A helical minibinder against the periplasmic mercury ion-binding protein

The target is the periplasmic mercury ion-binding protein of Pseudomonadota. The site consists of parts of two helices and their adjoining loops, and the binder is a minibinder of 93 residues.

Target sequence: MKILFHTALIASGLLLAGGAMAAPRTVTLEVENVSCVTCVPTVKKALSRIPGVSQVAVIDHGGMATATVTFDDEKVTPEALTQATTNAGYPSTVKGAKGSS

Starting binder sequence: SIAAMIARAAIADFRALLRDGRRKVVEIREARRAGPGGAPGAEVALERKQLQTTLDTHLEVLNDLIDAEQNPDHKRQFKEIRKELKEILKAAQ

Co-folded model of the target and the binder:
């Protein structure tokens, strides 16, 4: 077993070059059908497991939720985010993120 | 306690998911048999895949809840739900 890529320091050096990368993008999703105690964890799981997503915050508003997602827009599109929650049973749309495109 | 109330609510949520999932499996199977000329339209195939994804995502959350649950009765009920959820997933294939 390789202990977490002991050459991961080489990969970390590539992360130093990431200072020239585009900043992570943040969008807000309006998520429907959020009306249960297991709904928030499920929406969060559906988004967090997507490669390129680094942060997910879900706020329950009683019947719907707002999901704020931070992601690498070279790996993930906003449409992939809404599709992921929809496929998990929670239809969503990108809300109020016009300035971020 | 508040933790016990949350666990009981989560158990109820998962049991509702099982009921809906079982109903949906039956609906999909009936739609496949009723399909014209043995051609189960793309809509039915999409519906089946969507159901699988919904149930798989909830199974991941359920595994996390089982690992974190300290009350043995609630943990047992979550494990029973997990077994039933896996059976629905198999039937949905």
């Amino acid at each position: 077993m390789k202990i977490l890529f002991h050459t991961a320091l080489i990969a970390s050096g590539l992360l130093l070059a990431g200072g020239a990368m585009a900043a992570p993008r943040t969008v807000t999703l309006e998520v429907e059908n959020v009306s249960c105690v297991t709904c928030v964890p499920t929406v969060k799981k559906a988004l967090s497991r997507i490669p390129g997503v680094s942060q997910v915050a879900v706020i329950d508003h009683g019947g719907m939720a707002t999901a704020t997602v931070t992601f690498d827009d070279e790996k993930v599109t906003p449409e992939a985010l809404t599709q992921a929650t929809t496929n998990a049973g929670y239809p969503s749309t990108v809300k109020g993120a016009k300035g971020s495109s | 306690s508040i933790a016990a109330m949350i666990a009981r609510a989560a158990i109820a949520d998962f049991r509702a998911l099982l009921r809906d999932g079982r109903r949906k499996v039956v609906e999909i199977r009936e739609a496949r048999r009723a399909g014209p000329g043995g051609a189960p339209g793309a809509e039915v195939a999409l519906e089946r895949k969507q159901l699988q994804t919904t149930l798989d995502t909830h199974l991941e959350v359920l595994n996390d809840l089982i690992d974190a649950e300290q009350n043995p009765d609630h943990k047992r009920q979550f494990k029973e739900i997990r077994k039933e959820l896996k059976e629905i997933l198999k039937a949905a294939q």

On the target, loop residues C36 and V37 lead into a helix bearing T38, P41, T42, K45, A46 and R49. N87 and A88 end another helix, followed by G89. All structures and outcomes described here come from computational prediction, and none has been measured.

In the starting binder, helix 1 sets A9 against target V37, F14 against T38, and D13 against the backbone of both. Helix 2 covers the rest of the site: T53 and T54 lie by target N87, while T57, H58 and V61 gather around target T42. Binder E60 and D64 form salt bridges with target R49 and K45, respectively.

1. In silico, T57V and H58N together should raise affinity for the target. V57 keeps the threonine's packing against target T42, K45, A46 and R49, but loses contact with A88 and a hydrogen bond to R49. H58 rests on target T42 and Y90 and hydrogen bonds to the latter, whereas N58 only grazes T42. The gain may reflect a more hydrophobic residue at 57, less bulk at 58, or both. This design becomes the parent sequence, on which further mutations are made.

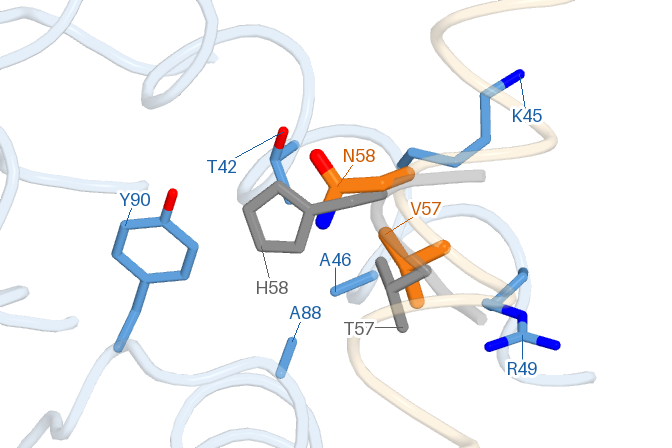
T57V and H58N, with old side chains in gray, new ones in orange, and target T42, K45, A46, R49, A88 and Y90 in blue. Dashes in these pictures mark polar contacts in a single prediction; the text counts only contacts that most of the models share.

2. The predicted effect of E60D is unfavorable for binding. Either acid at this helix 2 position lies against target K45 and forms a salt bridge with R49, so the contacts alone do not explain the loss. Aspartate is one methylene shorter and may reach the arginine with poorer geometry. E60 stays.

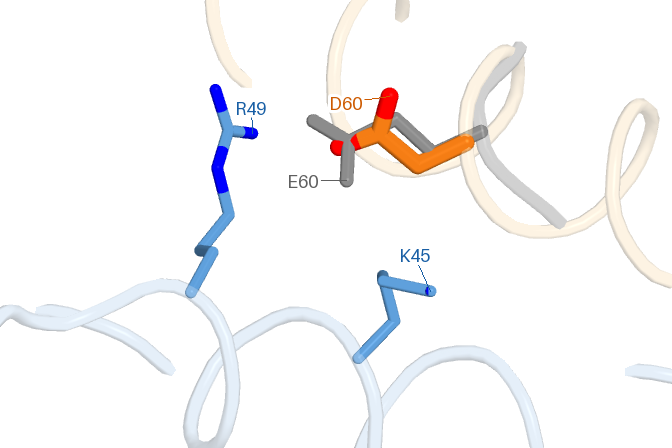
E60D beside target K45 and R49.

3. Engineered into the parent sequence, D13Y is predicted to loosen binding greatly. Binder D13 touches target C36 and T38 and hydrogen bonds to the backbone of V37 and T38, as well as to the T38 side chain. A carboxylate suits the start of a helix, where backbone NH groups lack partners, and a bulky neutral ring probably cannot replace it. The variant has no reliable placement on the target, and D13 is kept.

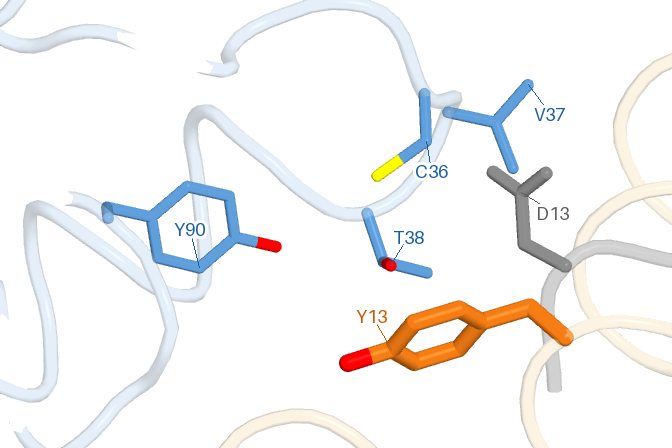
D13Y with target C36, V37, T38 and Y90.

4. The expectation is that T53S with V57S weakens binding sharply. In the parent sequence, T53 leans on target N87 and V57 nestles among T42, K45, A46 and R49; the variant's bound position is uncertain. Both serines remove nonpolar surface from helix 2, a plausible cause, although their effects cannot be separated. Neither is carried forward.

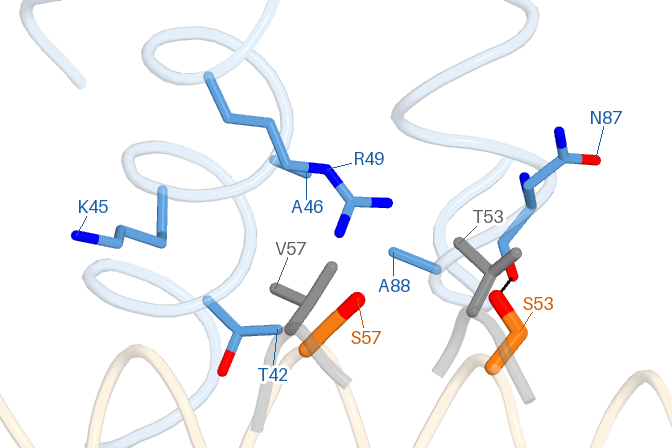
T53S and V57S with target T42, K45, A46, R49, N87 and A88.

5. What V57L does, in essence, is leave predicted binding as it was. Leucine keeps the valine's four target neighbors and adds A88. Elsewhere, binder T54 shifts its hydrogen bond from the backbone of target N87 to that of A88, and binder D13 loses its hydrogen bonds to target T38. The added packing may be offset by these adjustments. V57 remains.

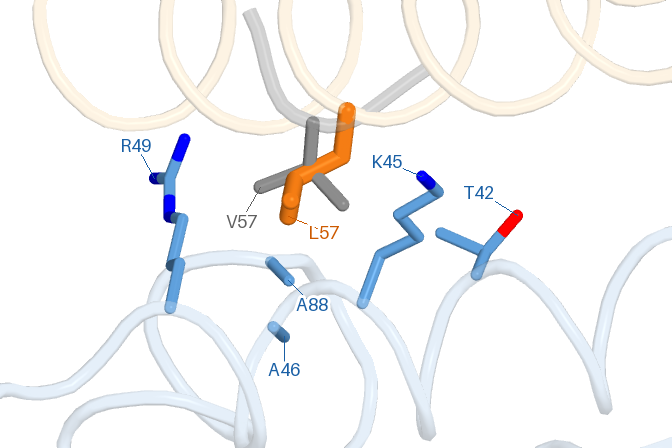
V57L among target T42, K45, A46, R49 and A88.

6. Per the model, binding after D13L and V57W moves far downward. Leucine cannot make the aspartate's hydrogen bonds to target V37 and T38, and tryptophan may be too large for the valine's place between target T42 and R49. No dependable complex emerges, and either mutation could be responsible. The parent sequence stands.

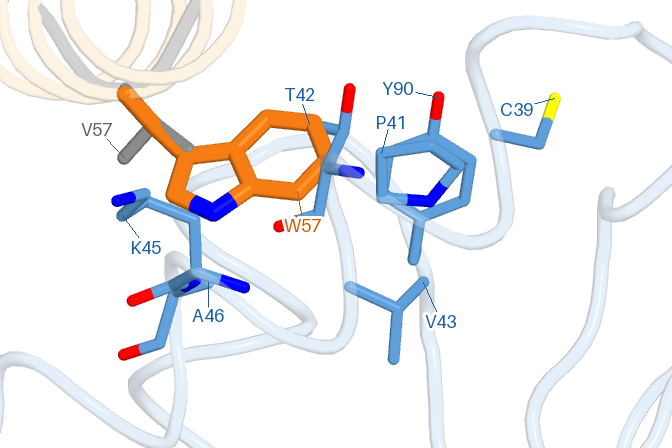
V57W laid onto the earlier design's pose, with target residues including P41, T42, K45, A46 and Y90.

7. In silico, T53V should increase affinity. Both residues pack against target N87 from helix 2, so no new contact accounts for the gain. Valine has nearly the shape of threonine, with a methyl in place of the hydroxyl, and may cost less to shield from water where no hydrogen bond to the target is made. V53 joins the parent sequence.

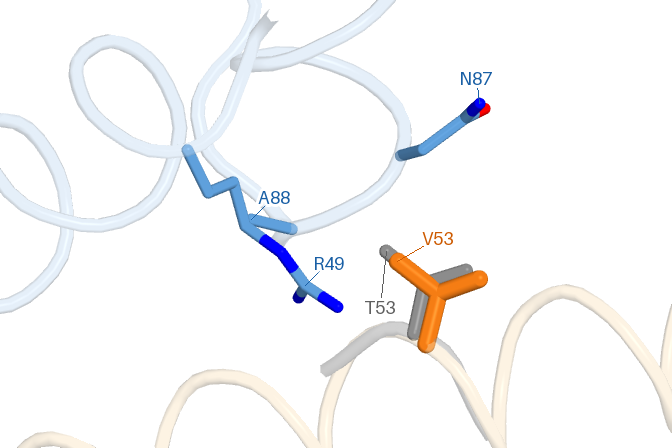
T53V with target R49, N87 and A88.

8. For N58F, the computed effect on binding is strongly unfavorable. Binder N58 scarcely reaches target T42, whereas phenylalanine packs against it, so more contact here accompanies a poorer result. A ring may crowd this part of the interface, a reading consistent with the earlier gain when H58 is replaced along with T57. N58 is retained.

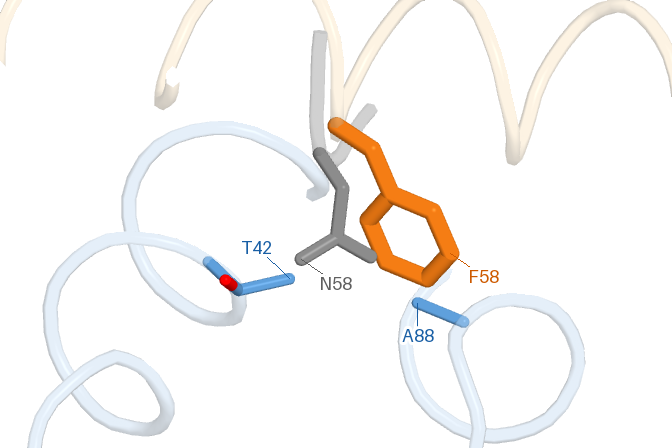
N58F with target T42 and A88.

9. Introduced into the parent sequence, D13Q loosens modelled binding markedly. Glutamine touches target C36 and V37 and keeps the hydrogen bond to the V37 backbone, but loses both bonds to T38. Since the V57L design loses those two without a net penalty, the missing negative charge may be the larger cause. The mutation is dropped.

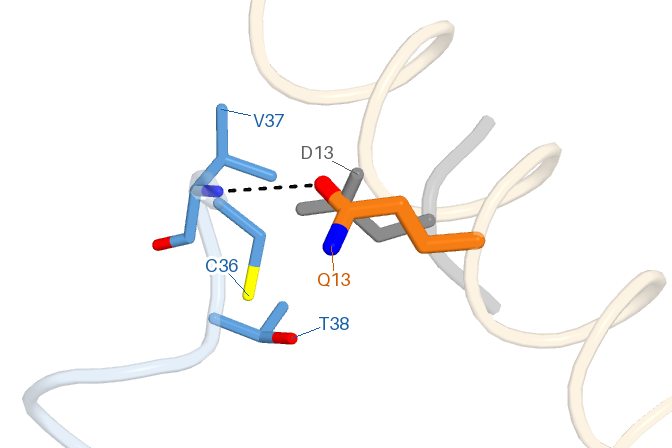
D13Q beside target C36, V37 and T38.

10. E60D, now in a parent sequence carrying V53, is expected to weaken binding. As before, packing against target K45 and the salt bridge with R49 both persist. The repeated result supports the inference that the reach of glutamate matters along with its charge, and E60 again stays.

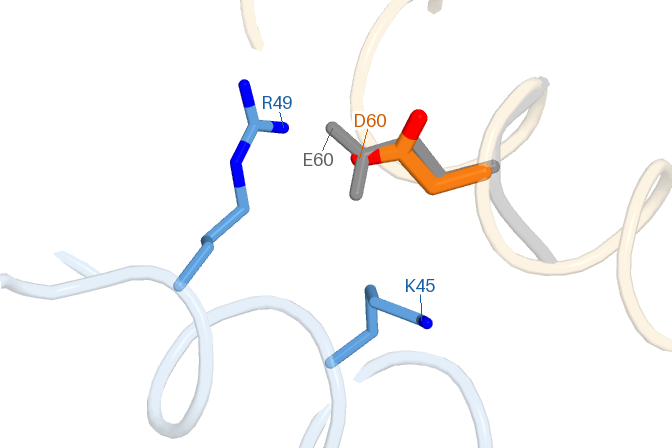
E60D with target K45 and R49.

11. What D13E does is leave computed binding about where it was. Glutamate preserves the hydrogen bonds to the backbone of target V37 and T38 and to the T38 side chain, while its packing shifts from C36 and T38 to C36 and V37. Glutamine is nearly the same size yet fares far worse, which points to the carboxylate as the important feature. The parent sequence keeps D13.

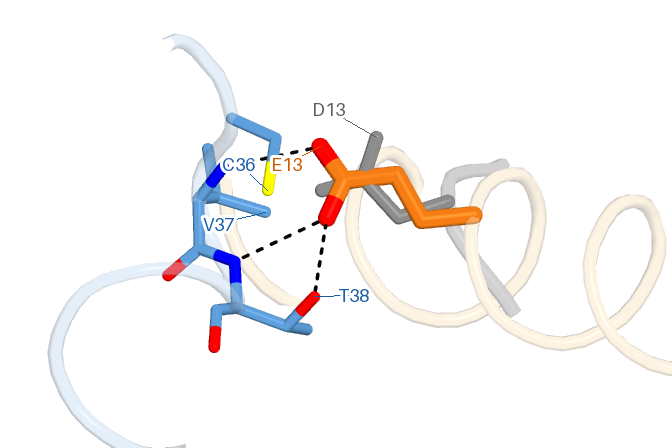
D13E beside target C36, V37 and T38.

12. According to the model, binding after E60H falls steeply. Histidine still lies against target K45 but forms no salt bridge with R49. Binder D56 pairs with that arginine instead, and binder D13 loses contact with target C36. The substitute ion pair apparently cannot make up for an acid at position 60, and the mutation is set aside.

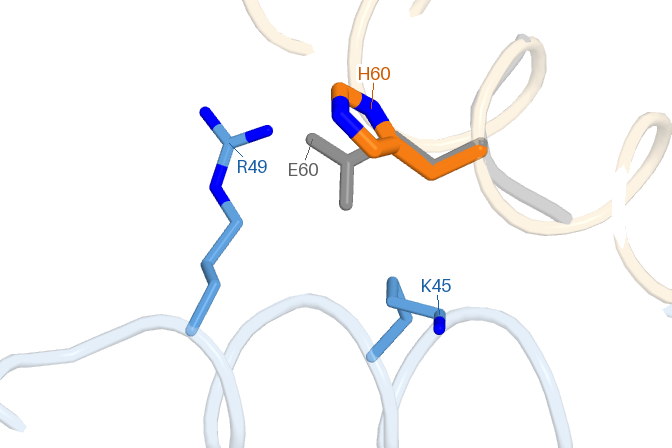
E60H with target K45 and R49.

13. In silico, binder mutation K49F should raise affinity. The lysine, on helix 2, has no consistent contact with the target, and phenylalanine only brushes N87. One helical turn away, however, binder V53 now also packs against target A88. The benefit may come from closer seating of this stretch of helix or from removing a positive charge near a basic site. F49 enters the parent sequence.

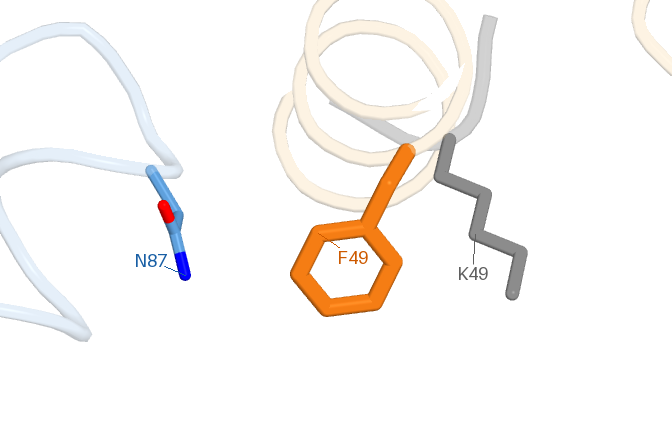
K49F near target N87.

14. The predicted effect of D13L alone is highly unfavorable for binding. The aspartate's hydrogen bonds to target V37 and T38 are impossible for leucine, and the binder can no longer be placed with confidence. A nonpolar side chain probably leaves the target backbone without a partner. This mutation suffices for a large loss, so design 6 says little about tryptophan at 57. D13 is kept.

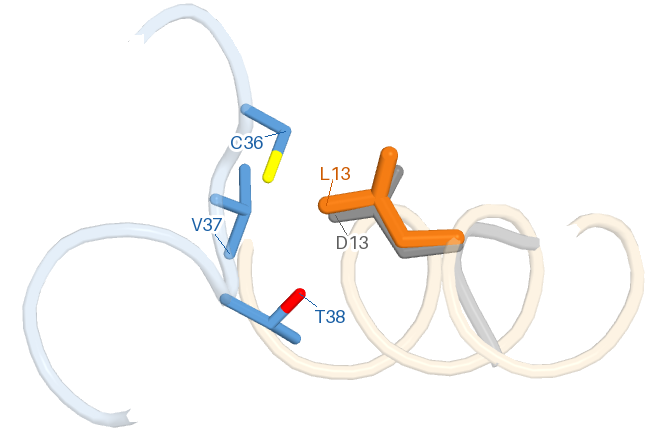
D13L laid onto the earlier design's pose, with target C36, V37 and T38.

15. Built into the parent sequence, Q50R is predicted to preserve binding. Arginine, like glutamine, packs against target N87 and hydrogen bonds to it. Binder F49 settles onto N87 and binder T54 gains a hydrogen bond to the backbone of target A88, with no clear benefit. Either long polar side chain seems to serve at this helix 2 position, and Q50 remains.

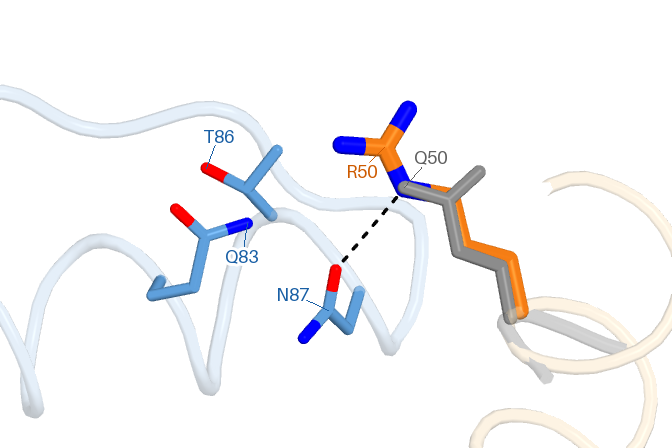
Q50R with target Q83, T86 and N87.

16. The expectation is that T54H leaves binding essentially unchanged. Threonine hydrogen bonds to the backbone of target N87, whereas histidine bonds to the backbone of A88 and rests against that residue. Binder F49 also gains packing with target N87, and binder D56 a salt bridge with target R49. One backbone hydrogen bond appears to substitute for the other. T54 stays.

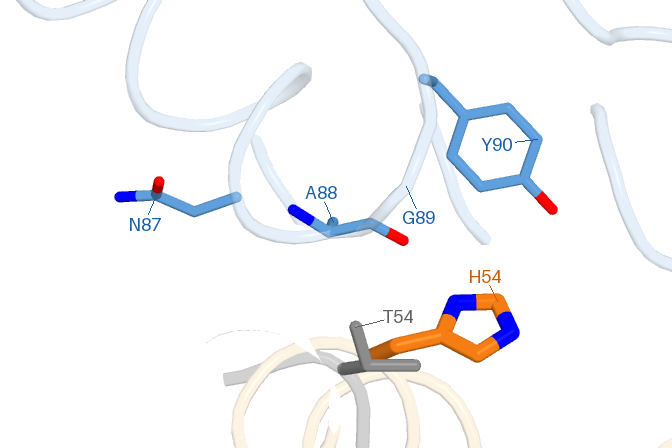
T54H with target N87, A88, G89 and Y90.

17. What Q50L and V57D do together is reduce predicted binding severely. Leucine cannot form the glutamine's hydrogen bond to target N87, and aspartate puts a charge where valine packs among target T42, K45, A46 and R49. Despite the basic neighbors, burying a carboxylate there is probably costly. With two mutations and no trustworthy bound structure, the cause stays open, and neither is adopted.

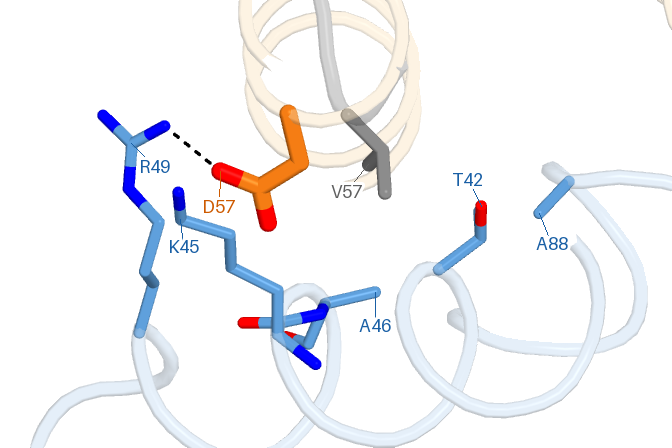
V57D among target T42, K45, A46, R49 and A88.

18. Per the model, binding after D56Q moves neither up nor down to any clear degree. Both side chains make only glancing contact with target R49 from helix 2. The charge at 56 seems dispensable while binder E60 engages that arginine. The parent sequence is unchanged.

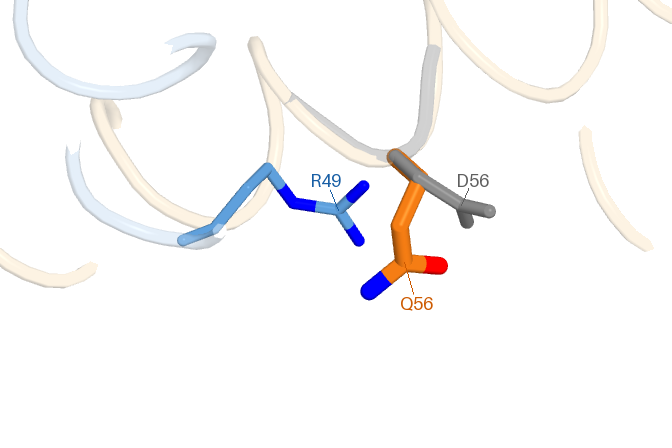
D56Q near target R49.

The best design overall is design 13, which carries K49F, T53V, T57V and H58N. It is predicted to bind far better than the starting binder, and its interface is modelled with confidence.

Final binder sequence: SIAAMIARAAIADFRALLRDGRRKVVEIREARRAGPGGAPGAEVALERFQLQVTLDVNLEVLNDLIDAEQNPDHKRQFKEIRKELKEILKAAQ

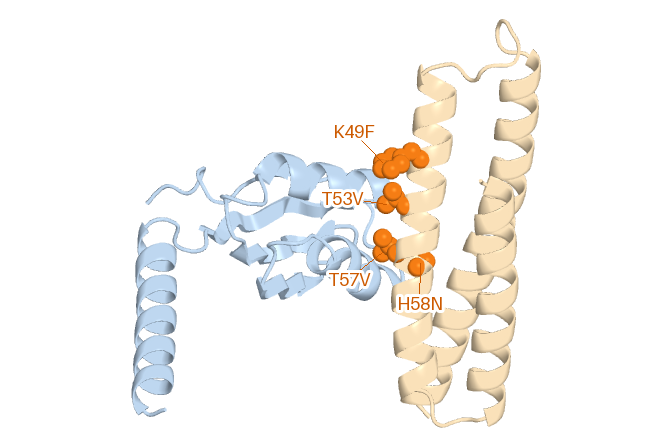
The final complex, with the target in pale blue, the binder in pale orange, and side chains that differ from the start as orange spheres.

The predictions favor a binder that combines well-placed acids with compact nonpolar packing. Binder position 13 calls for a carboxylate, aspartate or glutamate, against the backbone of target V37 and T38. Position 60 does best with glutamate facing target R49. Valine suits position 57, among target T42, K45, A46 and R49, with leucine about as good. Near target N87 and A88, valine at 53 and phenylalanine at 49 each help, while positions 50 and 54 accept other hydrogen-bonding side chains and 56 tolerates loss of its charge. Binder A9, F14 and V61 add packing and D64 pairs with target K45, although no variant tests their importance.

The predictions disfavor a neutral residue at 13, a shorter acid or histidine at 60, and phenylalanine in place of the small asparagine at 58. Serine and aspartate at 57 are also suspect, though each appears only alongside a second mutation.